Minibinder designs against opossum interleukin-1

An isoleucine on a strand of interleukin-1 from Didelphinae (opossums) offers a hydrophobic spot, and helix and strand side chains of a 93-residue minibinder gather around it in the starting model.

Target sequence: VSGEQPRQRIVHDMEQQVWVLQGKILIGTPLNENVIPEKILTISCRDDAYVNKDKGNAIYMGVKSNGLALSCVDSGGQATLKLEKKNITDLYNLKKAEKPFVFYLKETGSTATFESAAYPDCFICSSLGGPITLTKGSGKEKNTHFHLEDTH

Starting binder: MKELLEKVAEELRKRGIKKVELVREGNRSVIRFYKEDGDYADFSLPTEIMARWSPEDILMLILQLLASGEPENFDFYVEYDEDGNPVVREREQ

Backbone model:
């Protein structure tokens, strides 16, 4: 192991929602004292085939509470976010990346976007009280911009 | 919307899901997937969570549930404890 540890963060959308895990589905929900936000883990994707300075840093994303990794797959002809039983440190240790699990993290000012490598121009998005999904577009028509709060 | 609905319908057919219903059981909203053999699988959330979802949100959720695996993986549900925190529960086999 090269020694990189996953970064742990709470993800906030522009509508003051945090992500919570419901089964194998992430849902955006308003933060209050009774909500325990899910911690999202990120770690670098070290496969040079995914270096793209215009799209940000290639990463793998995981859910701390259940050892799940975020991936992008086709479902019904629609690029679809899926949580799979997968350790992101194992993904990190692969010489060749598994493309469905790769996201480009682009941080601009105080916000960040997550673009699917497997489905270019598809971004992680939230809606008010709804599931966390993938949307195709500019990254501004739906809540595709997030604030990342570092935790320990 | 019509295009997304057609995608969902075709995916349901491929998976052998005959019908999907939204039903209410107490303070929970349930998405019920009926299989060809007459059995069904449920995914449920507190009604106040789903009450804000658009039809498009529901359709996208269905696609995510189908992508996540077989109907037995739909036996999770979410409820709030007395402090208002969401809690994931598994349905007993």
């Amino acid at each position: 192991v090269s020694g990189e540890q996953p970064r742990q963060r709470i993800v906030h959308d522009m509508e003051q929602q945090v992500w919570v895990l419901q089964g194998k589905i992430l849902i955006g929900t308003p933060l209050n004292e009774n909500v325990i936000p899910e911690k999202i883990l990120t770690i670098s994707c070290r496969d040079d085939a995914y270096v793209n300075k215009d799209k940000g840093n290639a990463i793998y994303m995981g859910v701390k509470s259940n050892g799940l990794a975020l991936s992008c797959v086709d479902s019904g002809g629609q690029a679809t976010l899926k949580l799979e039983k997968k350790n992101i440190t194992d993904l990190y240790n692969l010489k060749k990346a598994e493309k469905p699990f790769v996201f480009y993290l682009k941080e601009t000012g105080s916000t960040a976007t997550f673009e699917s490598a497997a489905y270019p121009d598809c971004f992680i998005c939230s809606s008010l009280g709804g599931p966390i999904t993938l949307t195709k577009g500019s990254g501004k028509e739906k809540n595709t911009h997030f604030h990342l709060e570092d935790t320990h | 919307m019509k295009e997304l609905l057609e995608k969902v319908a075709e995916e349901l057919r491929k998976r052998g899901i005959k019908k999907v219903e939204l039903v209410r059981e107490g303070n929970r909203s349930v998405i019920r997937f009926y299989k060809e053999d007459g059995d069904y699988a449920d995914f449920s959330l507190p009604t106040e969570i789903m009450a804000r979802w658009s039809p498009e949100d529901i359709l996208m959720l269905i696609l995510q549930l189908l992508a996540s695996g077989e109907p037995e993986n739909f036996d999770f549900y979410v409820e709030y404890d007395e402090d208002g925190n969401p809690v994931v529960r598994e349905r007993e086999q």

All structures and binding outcomes here are computed, not measured. Target residues are marked as such; all others belong to the binder.

At the start, F43, L61, Q64 and L65 surround that isoleucine, target I25. W53 and D57 meet the target loop around P131, L63 lies against target S75 and Q78, and K7 and E11 reach target G76.

Design 1. The binder with L63H/G84A/V88A is a far weaker predicted hit than the starting design. No reliable pose emerges. L63, on helix 3, had rested against target S75 and Q78, while G84 and V88 on strand 5 had little or no contact. Exchanging leucine for a polar ring is therefore the likeliest cause, though it is not isolated.

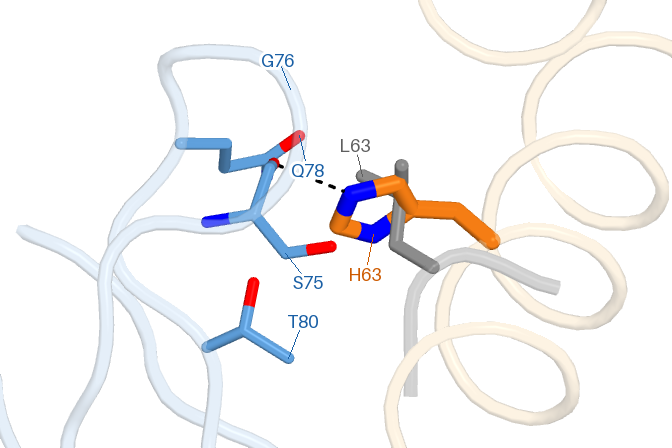
L63H beside target S75, G76, Q78 and T80, with the old side chain gray, the new one orange and target residues blue. In every panel, a dashed line is a polar contact in that particular model; a bond that most other predictions lack is treated as absent in the text.

Design 2. M60Q/P71A/N85I versus the starting design: predicted far better. On strand 5, N85 had no lasting contact, whereas I85 lies against target Q22 and T29. The pose shifts, and D81 and the P86 backbone gain hydrogen bonds to target Q22, while K7 loses contacts. Q60 keeps the methionine's contact with target T133 but leaves target Q78, and loop position 71 stays off the interface. Isoleucine plausibly helps seat the strand by covering the nonpolar parts of glutamine and threonine. All three mutations carry forward.

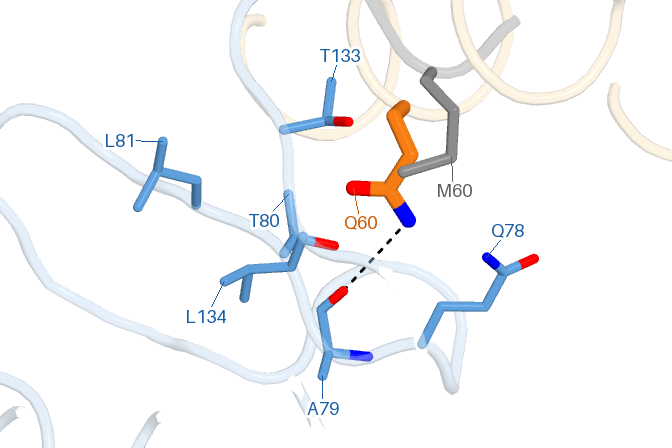
M60Q with target Q78, T80 and T133.

Design 3. It seems that L59A/L63I, placed in the best design so far, is inconsequential for predicted binding. L59 had only grazed target Q78. I63 still touches target T80 but gives up target S75 and Q78. New hydrogen bonds, from D57 to target T133 and from Q60 to the target L134 backbone, may compensate. Another aliphatic residue appears tolerable at 63, but neither mutation is kept.

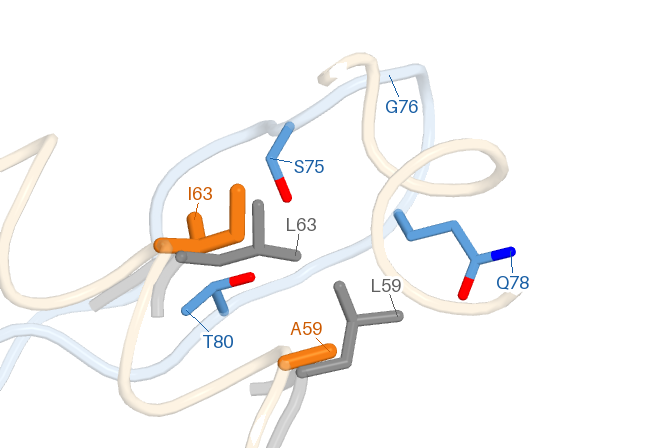
L63I and L59A with target S75, Q78 and T80.

Design 4. With L63Q/Q64S/I85Y, the binder is a far weaker predicted hit than the best design so far. It finds no dependable placement. L63 had covered target S75, Q78 and T80; Q64 had touched target T80 and L81 and bonded to the target I132 backbone; I85 had met target Q22 and T29. Added polarity at 63, shorter reach at 64 and bulk at 85 could each contribute.

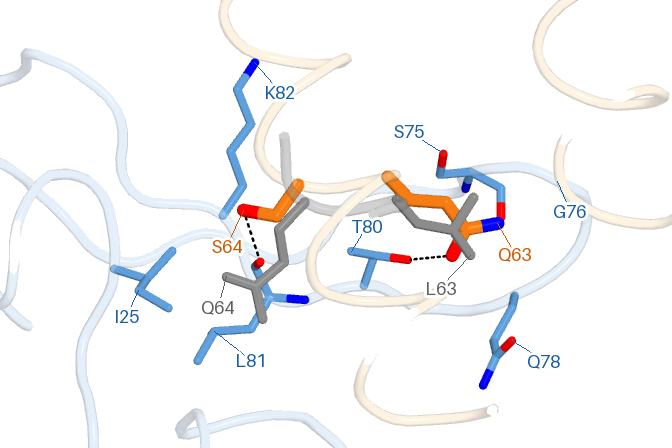
L63Q and Q64S with target I25, S75, Q78, T80 and L81.

Design 5. E11G/Q60T/I85F versus the best design so far: predicted far worse. T60 still touches target T133, and G11 only brushes target G76, where the glutamate had rested. F85 loses the isoleucine's contacts, and the bond from D81 to target Q22 disappears. The ring may fit this spot poorly, although glycine could also loosen helix 1.

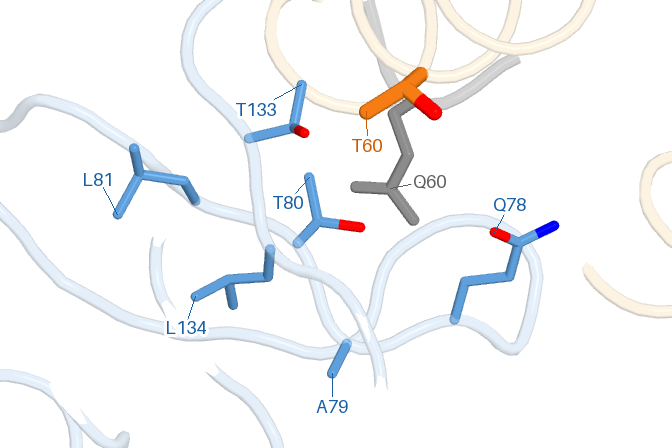
Q60T with target Q78, T80 and T133.

Design 6. D57R/F76Y/V88Q appears strongly unfavorable to predicted binding when placed in the best design so far. The complex cannot be modelled with confidence. D57 had a hydrogen bond to target S127 and a salt bridge with target K142, which arginine would be expected to repel. V88 had lain against target I25 and F76 against target K24, so their more polar replacements may share the blame.

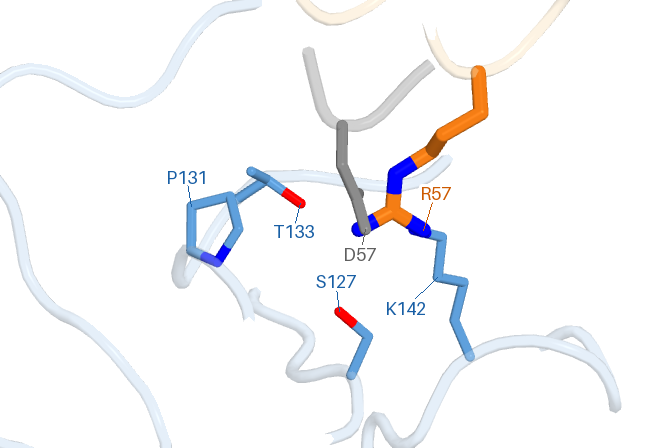
D57R laid onto the earlier design's pose, with target S127, P131, T133 and K142.

Design 7. The binder with F76I/V87Y/V88L is a far weaker predicted hit than the best design so far. All three positions lose their contacts: 76 with target K24, 87 with target Q22, and 88 with target I25 and the target Q22 backbone. The pose shifts and the D57 salt bridge goes. Valine favors strand geometry, so the larger replacements may disturb how strand 5 meets the target.

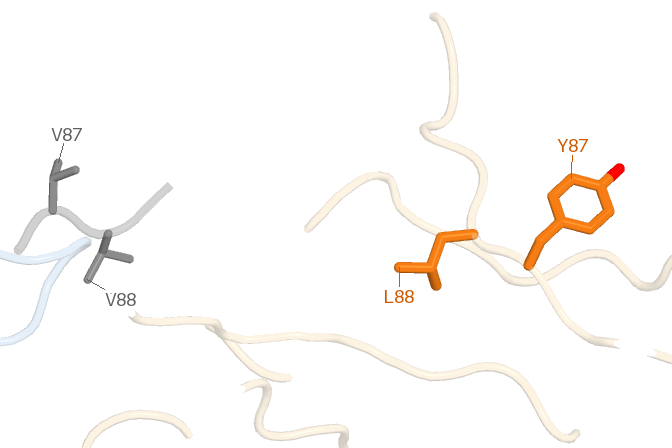
V88L and V87Y, with the old binder laid onto the new pose and no target residue near enough to draw.

Design 8. D57E/L63K/I85Y versus the best design so far: predicted far worse. No trustworthy pose results. Glutamate preserves the charge at 57 but may overreach target S127, and lysine puts a charge where leucine had packed. Tyrosine again replaces the isoleucine facing target Q22 and T29, consistent with a poor fit for rings there.

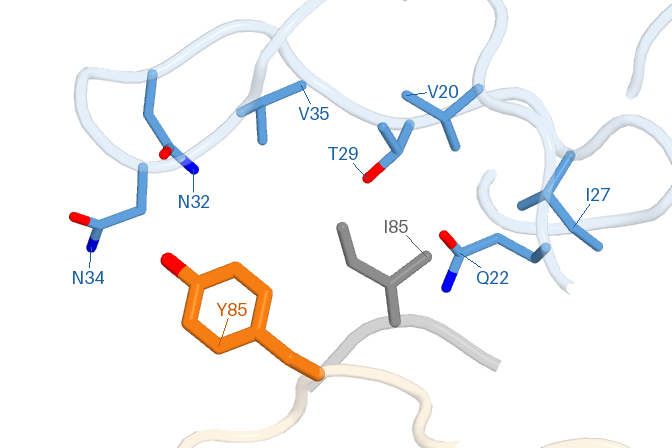
I85Y laid onto the earlier design's pose, with target V20, Q22, I27 and T29.

Design 9. It seems that D57G/L59D/L65I, in the best design so far, is unfavorable to predicted binding. G57 merely skims the target loop, without the aspartate's bonds to target S127 and K142. In the shifted pose, W53 loses its hydrogen bond to target G129, and residue 65 moves from target K24 to target I25. D59 makes no lasting contact. Removing the carboxylate at 57 is a plausible cause.

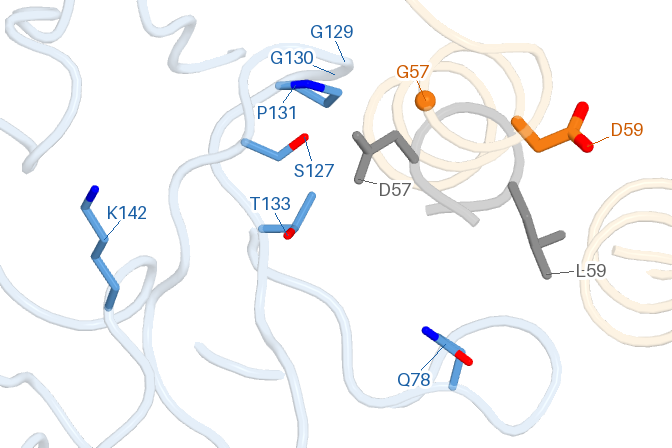
D57G and L59D with target Q78, S127, P131 and K142.

Design 10. With L63K/F76Y/P86W, the binder is a weaker predicted hit than the best design so far. W86 keeps its backbone bond to target Q22 and reaches target I27, G129, G130 and P131, the patch W53 uses. Meanwhile W53 loses target I27 and D57 loses target P131, suggesting that the new ring displaces existing contacts. K63 hydrogen-bonds to target S75 and Q78, and Y76 leaves target K24. Added contacts need not add up to a better interface.

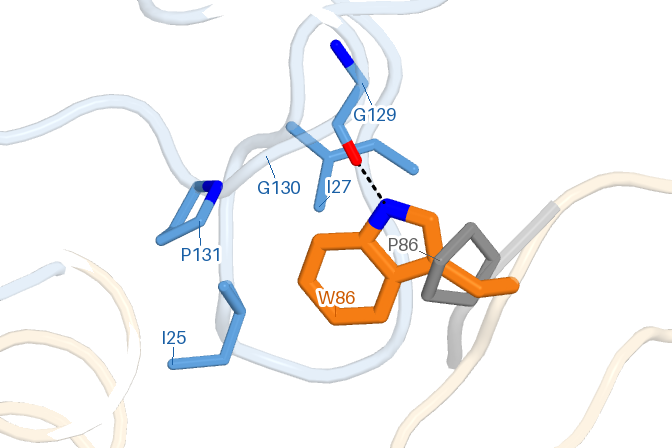
P86W with target I25, I27, G129, G130 and P131.

Design 11. R15K/L63F/A67S versus the best design so far: predicted far worse. The binder has no reliable placement. R15 had hydrogen-bonded to target S75, L63 had packed beside it, and A67 had sat against target K82. All three mutations disturb one region, and a rigid ring at 63 may crowd it.

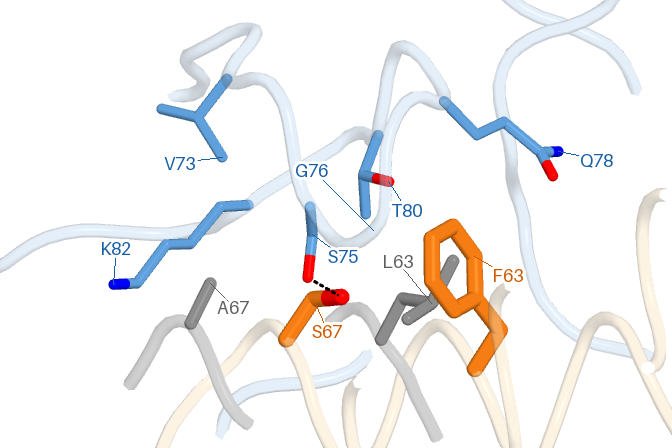
L63F and A67S with target S75, Q78, T80 and K82.

Design 12. E11N/F33L/Q60A appears favorable to predicted binding when placed in the best design so far. N11 keeps the contact with target G76 and adds a hydrogen bond to its backbone, a natural role for a short amide. A60 still touches target T133, suggesting that a methyl group suffices. L33, on strand 2, is off the interface. Q64 loses its contacts with target T80 and I132. No mutation can be credited alone, and all three carry forward.

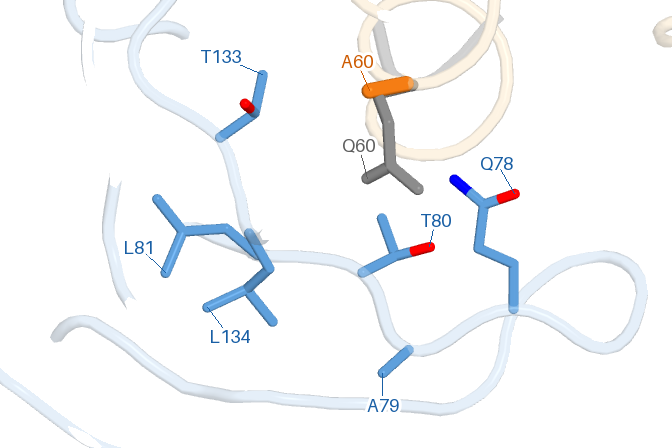
Q60A with target Q78, T80 and T133.

Design 13. The binder with A60Q/F74L/D83N is a predicted hit comparable to the best design so far. Q60 touches target T133 as alanine did, N83 bonds to the target N34 backbone that aspartate scarcely approached, and position 74 stays out of contact. Q64 regains target T80 and I132, while N11 loses its hydrogen bond. These changes may offset one another, and none is kept.

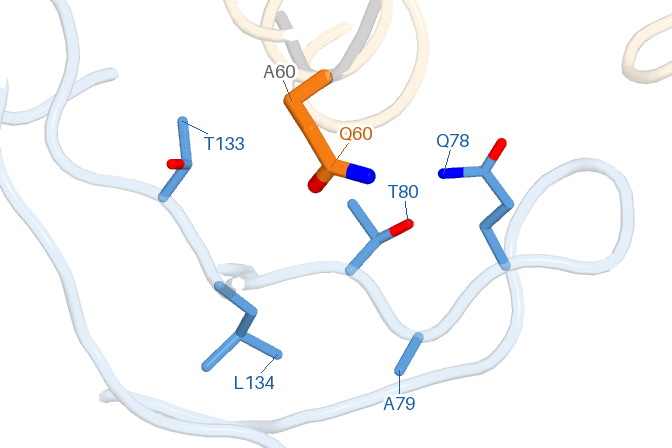
A60Q with target Q78, T80, T133 and L134.

Design 14. V23I/L61A/I85N versus the best design so far: predicted far worse. A61 only grazes target I25, which leucine had covered, and N85 loses target Q22 and T29. The pose shifts and D81 no longer bonds to target Q22. Position 23 has no contact either way. Lost hydrophobic packing at 61 and 85 is the likely explanation, though their shares are unknown.

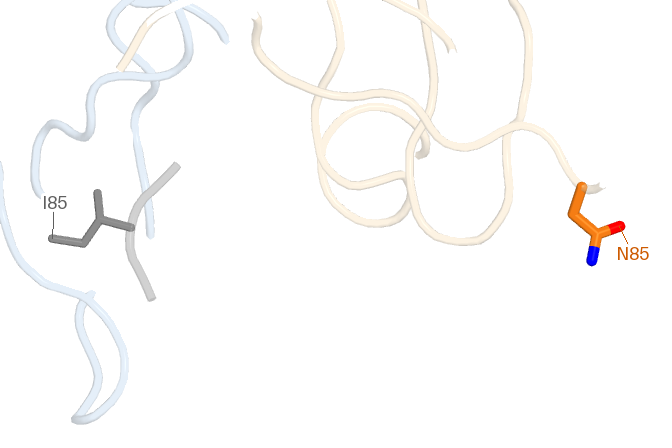
I85N, with the old binder laid onto the new pose and no target residue near enough to draw.

Design 15. It seems that L66Y/D83L, in the best design so far, is favorable to predicted binding. Loop residue L83 rests against target N34, which D83 had barely reached. Y66 has no lasting contact, where leucine had brushed target S75. The new packing may extend the interface edge, but an indirect effect of tyrosine cannot be excluded. Both mutations carry forward.

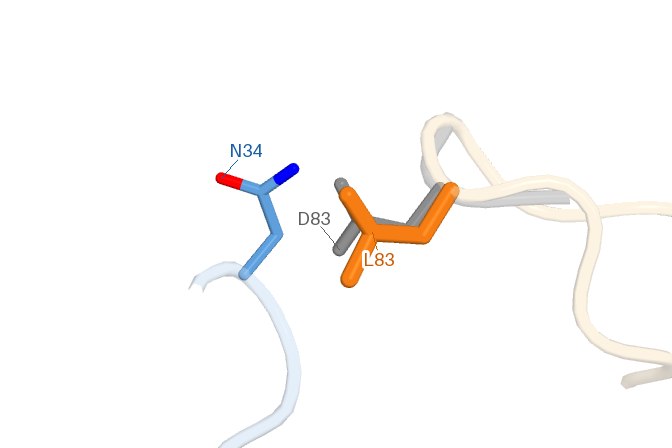
D83L with target N34.

Design 16. With W53N/E56Y/L63F, the binder is a far weaker predicted hit than the best design so far. No convincing pose is found. W53 had covered target I27, G130 and P131 and bonded to the target G129 backbone, a span asparagine is unlikely to match. E56 had only skimmed target K142. Phenylalanine at 63 also accompanies the lost pose in design 11, so the tryptophan cannot take sole blame.

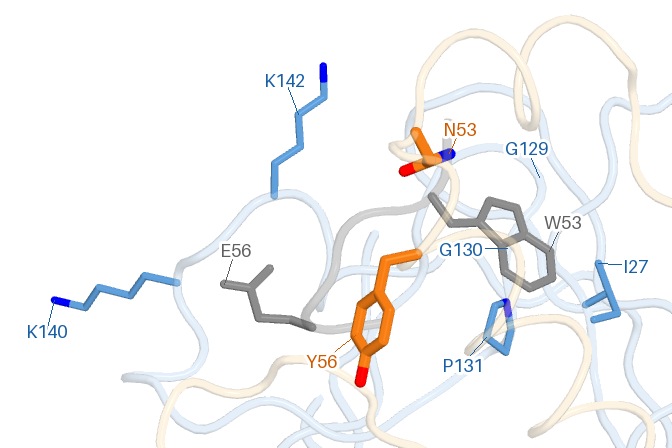
W53N and E56Y with target I27, G129, P131 and K142.

Design 15 is the best overall, predicted to be far better than the start, with a confidently modelled interface. It carries E11N/F33L/M60A/L66Y/P71A/D83L/N85I.

Final binder: MKELLEKVAENLRKRGIKKVELVREGNRSVIRLYKEDGDYADFSLPTEIMARWSPEDILALILQLYASGEAENFDFYVEYDELGIPVVREREQ

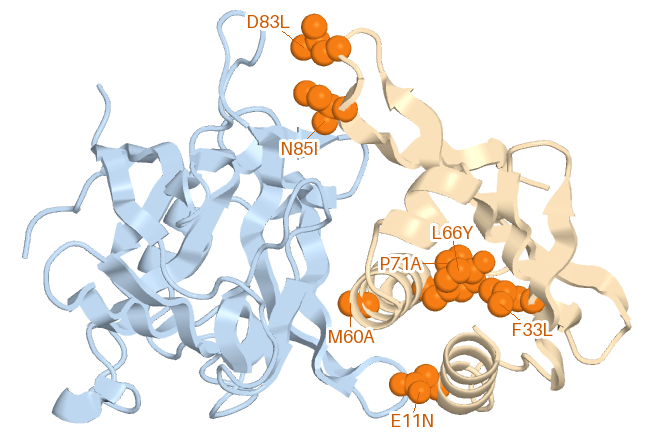
The final complex, with the target pale blue, the binder pale orange and side chains that differ from the start as orange spheres.

The predictions favor a binder that lays strand 5 along target Q22, with branched aliphatic side chains at I85, V87 and V88 and hydrogen bonds from D81 and the strand backbone. They favor leucine at 61 against target I25, leucine or isoleucine at 63, tryptophan at 53 over target I27 and P131, and aspartate at 57 toward target S127 and K142. Alanine or glutamine serves at 60, while N11 and L83 suit the edges near target G76 and N34.

The predictions disfavor designs with aromatic or polar residues at 63, rings or asparagine at 85, larger residues at 86 to 88, smaller ones at 53 or 61, or a replacement for D57. Because the mutations come in groups, each of these preferences remains an inference.